Q: The target is bacterial dihydrofolate reductase, with the sequence: MRSLTSIVAVNRDGVIGRQNGLPWRLRSDMKFFREQTLDNVVIMGRKTFDSFGRGALPRRYNIVISSHFGLFPEGSDCQTATGVEDALFRATLAPRIYKESFVIGGATIYEQFAPFVDRYLITLVEKDVPDGDTFFNQEPLGDPDAWEIRPLISCPASEADEADFTTFEVLARNPELFRERRELAIERARIAASEGRAARTRSRGPKAAGGDASPTLF

The starting minibinder is: MPKERDYLIPRFILKYLKKRGGISPDEIRRRHAAFINAGMTKEEAFERLARQAEELHEERRRR

A: All structures and binding outcomes discussed here are computed, not measured.

Q: What does F12W do in the binder's second helix?

A: It is predicted to improve binding greatly. The binder's Phe12 rests against target residues Ile122, Gln138, Leu141 and Ile149. Trp12 keeps these, reaches Gly142 and Val170, and hydrogen-bonds to Gln138. The larger ring probably fills this mostly hydrophobic site better while offering a polar NH. Nearby, binder Lys19 gains salt bridges to target Asp143 and Asp145, though binder Ile13 loses touch with Ile149. This variant becomes the incumbent, the design on which further replacements are made.

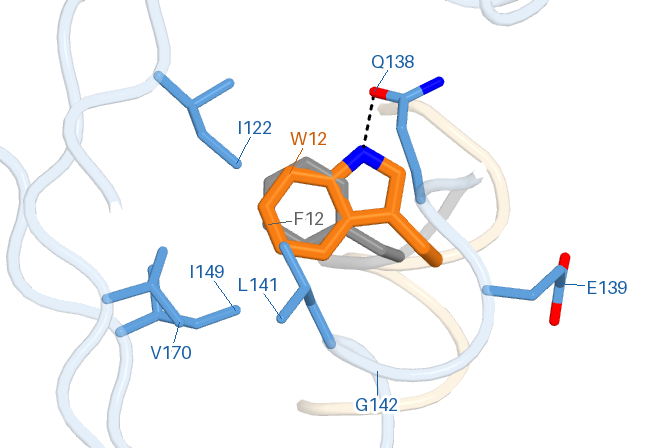
F12W, with the old side chain gray, the new one orange, and target residues including Ile122, Gln138 and Val170 blue. Each close-up shows one of several predicted models, with close polar atoms joined by dashes; only those that persist from model to model count as bonds in the text.

Q: What about Y16H, one turn along?

A: The calculation strongly disfavors it. The binder's Tyr16 lies against target Gly142, Pro144, Glu148 and Ile149, with hydrogen bonds to Arg173 and the backbones of Gly142 and Ile149. With histidine, the binder cannot be placed reliably. The smaller ring may be unable to span those partners, so Tyr16 stays.

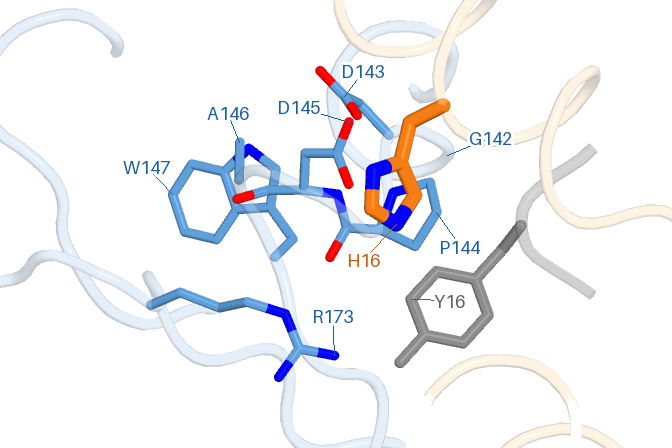
Y16H laid onto the incumbent's pose, near target Gly142, Pro144 and Arg173.

Q: And R20Y, in the same helix?

A: It is predicted to destabilize the complex severely. The binder's Arg20 touches target Pro144 and sits near the like charge of Arg173. Tyrosine would remove that apparent repulsion, yet no dependable bound arrangement emerges. The contacts do not account for so large a loss.

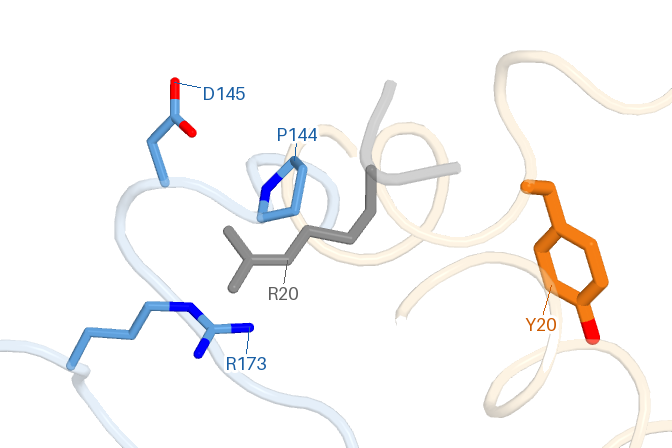
R20Y overlaid on the incumbent's pose, beside target Pro144, Asp145 and Arg173.

Q: How does K42P fare, in the fourth helix?

A: Predicted binding is about the same. The binder's Lys42 forms salt bridges with target Glu126 and Asp164, whereas proline only grazes Ser154 and Thr166. Those bridges seem to add little, as is common for charge pairs that compete with water. The incumbent keeps Lys42.

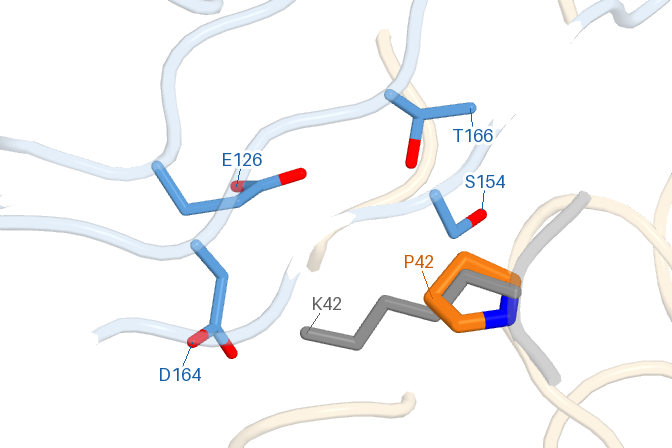
K42P with target Glu126, Ser154, Asp164 and Thr166.

Q: What happens with R20K?

A: This replacement is predicted to impair binding, so Arg20 remains. Lysine keeps the contact with target Pro144 and the proximity to Arg173, leaving no obvious cause. Arginine's longer reach or flat guanidinium group may matter, since positive charge alone does not reproduce its effect.

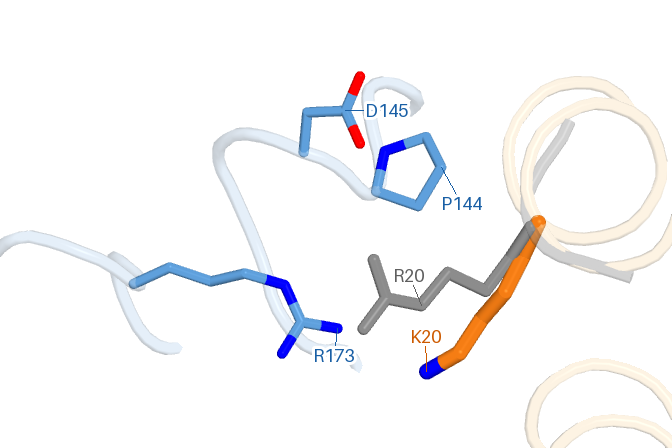
R20K beside target Pro144, Asp145 and Arg173.

Q: What about reversing a charge in the fourth helix, with E43K?

A: That is computed to be favorable. The binder's Glu43 lies along target Leu152, Ile153 and Ser154, hydrogen-bonding to the serine's side chain and backbone. Lys43 lies along Pro151, Leu152 and Ile153, and bonds to Ser154 through its own backbone. Its longer hydrocarbon stem plausibly suits this nonpolar stretch of strand, and no new salt bridge appears. E43K joins F12W in the incumbent.

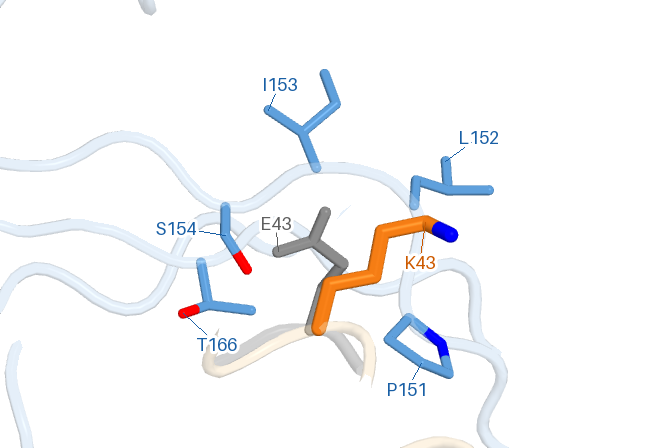
E43K alongside target Pro151, Leu152, Ile153 and Ser154.

Q: How does R20E compare with that incumbent?

A: It is computed to be highly unfavorable, and no trustworthy pose results. Glutamate might be expected to attract target Arg173, unlike the binder's Arg20. However, Pro144, which Arg20 touches, lies between the target's Asp143 and Asp145, so this acidic loop may repel a negative side chain. Arg20 is retained.

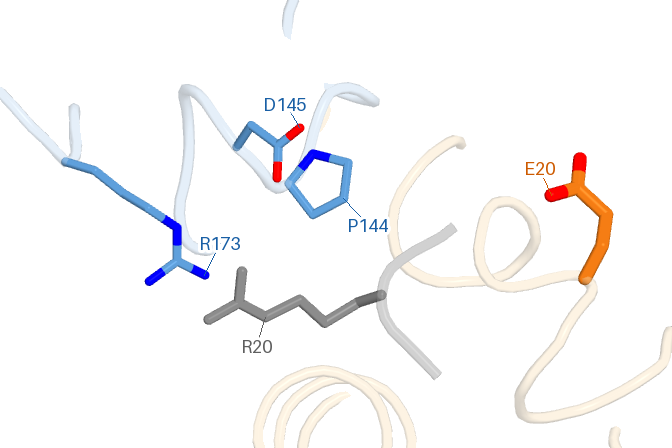
R20E placed on the incumbent's pose, with target Pro144, Asp145 and Arg173.

Q: What does D6E do in the first helix?

A: The calculation is essentially indifferent to it. In the incumbent, binder Asp6 only brushes target Glu126, and the longer Glu6 finds no lasting partner. There seems to be little to lose here, and Asp6 stays.

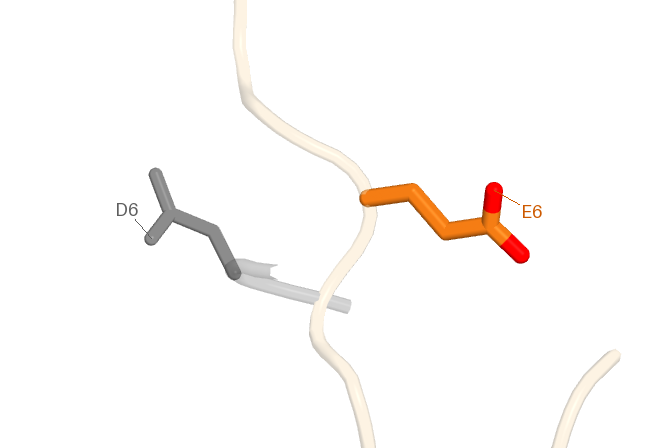
D6E with the old binder laid onto the new pose and no target residue near enough to draw.

Q: And K15F, back in the second helix?

A: Predicted binding hardly changes. Both side chains touch target Gly142, so the aromatic ring finds no additional partner, while binder Tyr16 loses its backbone hydrogen bond to that glycine. Added hydrophobic bulk apparently offers little without a surface to receive it. The incumbent stands.

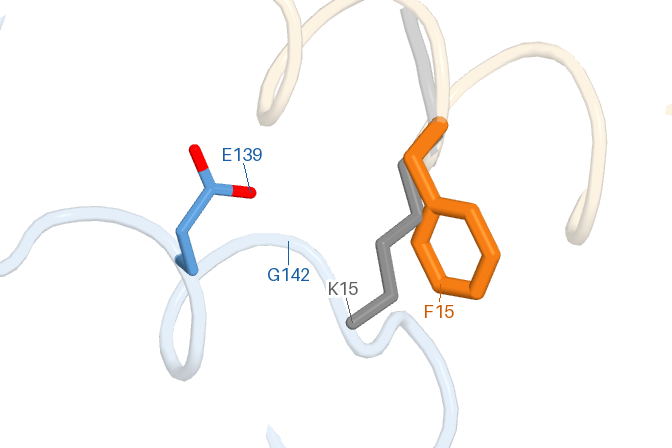
K15F near target Glu139 and Gly142.

Q: What comes of E47Q, in the fourth helix?

A: It is computed to be roughly neutral and is not carried forward. Glutamate and glutamine both rest on target Pro151, suggesting that the charge is unimportant to this contact. Binder Lys43 gains a hydrogen bond to the backbone of target Leu152, without evident benefit.

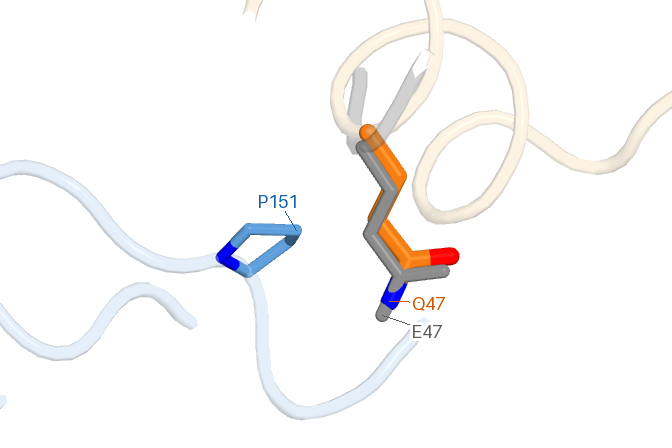
E47Q beside target Pro151.

Q: How about K42Q?

A: The modelled complex is about as stable as before. Glutamine trades the binder's salt bridges with target Glu126 and Asp164 for a hydrogen bond to Glu126. As with proline, the positive charge appears dispensable, but nothing is gained and Lys42 stays.

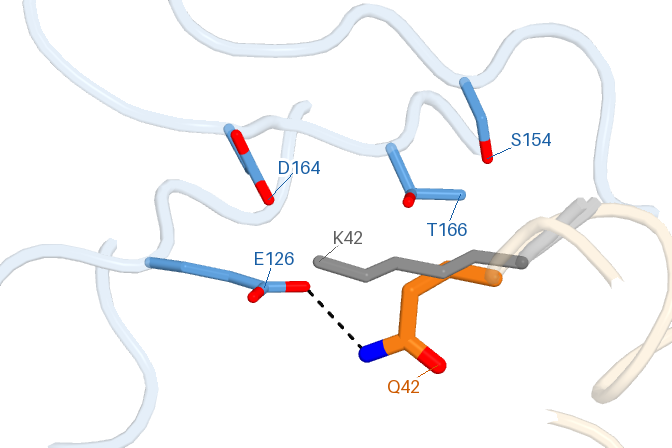
K42Q among target Glu126, Ser154, Asp164 and Thr166.

Q: What is the effect of A50I, further along that helix?

A: It is predicted to stabilize the complex. The binder's Ala50 makes no persistent contact with the target, while Ile50 reaches Ile149 and Pro151. The larger, branched side chain probably covers nonpolar surface that a methyl group cannot reach. The incumbent now carries F12W, E43K and A50I.

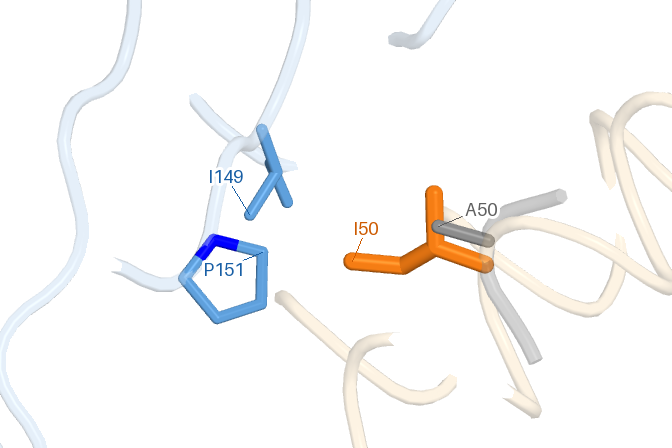
A50I with target Ile149 and Pro151.

Q: And I13A, in the second helix?

A: This variant is disfavored by the calculation. The binder's Ile13 leans on target Phe168, and alanine loses that contact. Neighboring Trp12 picks up Phe168 but gives up target Ile122, Leu141 and Gly142. Ile13 may therefore both cover the phenylalanine and help seat the tryptophan. It is kept.

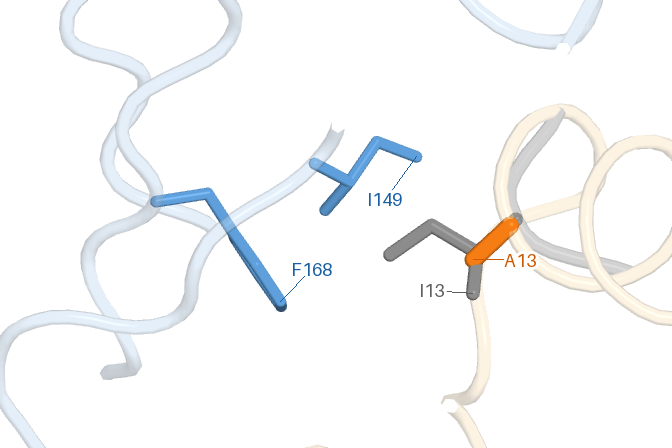
I13A near target Ile149 and Phe168.

Q: What does K42R do?

A: It leaves predicted binding much as it is. Arginine preserves the salt bridges to target Glu126 and Asp164 and adds a contact with Ser154. Since proline and glutamine also make little difference, this binder position appears tolerant. The incumbent is unchanged.

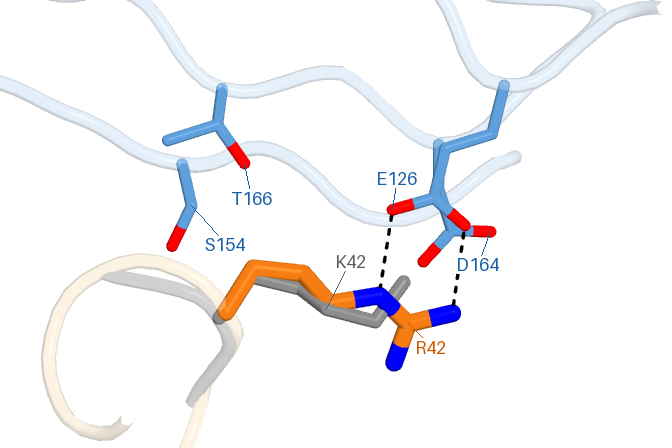
K42R with target Glu126, Ser154, Asp164 and Thr166.

Q: How does W12L fare?

A: It is predicted to impair binding sharply, and the binder has no reliable placement. Leucine is hydrophobic, but it cannot supply Trp12's side-chain hydrogen bond to target Gln138 and is probably too small to cover Ile122, Leu141, Ile149 and Val170 together. Along with the result for phenylalanine, this suggests that the site prefers a large aromatic ring. Trp12 stays.

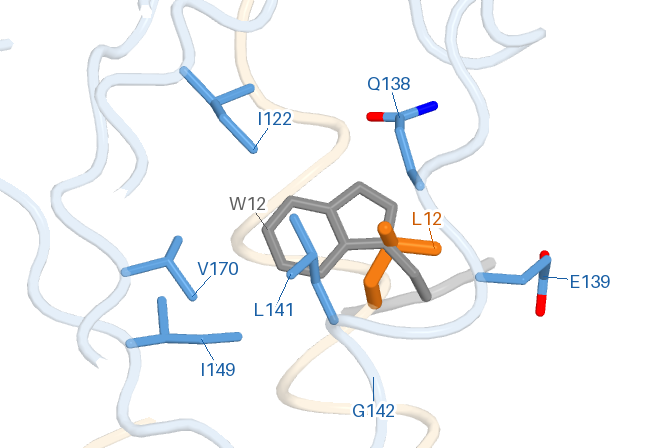
W12L superimposed on the incumbent's pose, among target Ile122, Gln138, Leu141, Ile149 and Val170.

Q: Which design comes out best overall?

A: The one combining F12W, E43K and A50I, which is predicted to bind far better than the start and has a confidently modelled interface. Its sequence is: MPKERDYLIPRWILKYLKKRGGISPDEIRRRHAAFINAGMTKKEAFERLIRQAEELHEERRRR

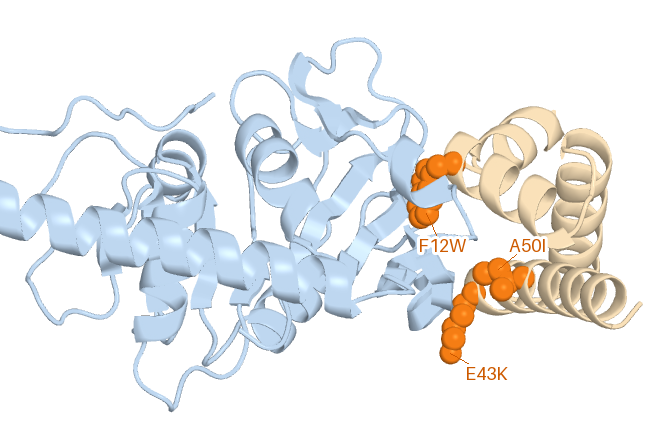
The whole final complex, with the target pale blue, the binder pale orange, and the side chains from F12W, E43K and A50I as orange spheres.

Q: What does this target want from a binder?

A: The predictions favor two helices covering the nonpolar surface around target Ile122, Leu141, Ile149, Pro151 and Phe168. On the binder's second helix, they favor tryptophan at 12 and tyrosine at 16, both combining broad packing with hydrogen bonds, supported by isoleucine at 13. Arginine is preferred at 20, although its contacts do not reveal why. On the fourth helix, lysine at 43 and isoleucine at 50 suit the target strand running from Ile149 to Ser154.

The calculations argue against shrinking binder residues 12, 13 or 16, and against replacing Arg20 merely because it sits near a like charge. The replacements tried at 6, 15, 42 and 47 make little predicted difference, even where salt bridges disappear, so close side-chain fit looks more valuable here than extra charge pairing.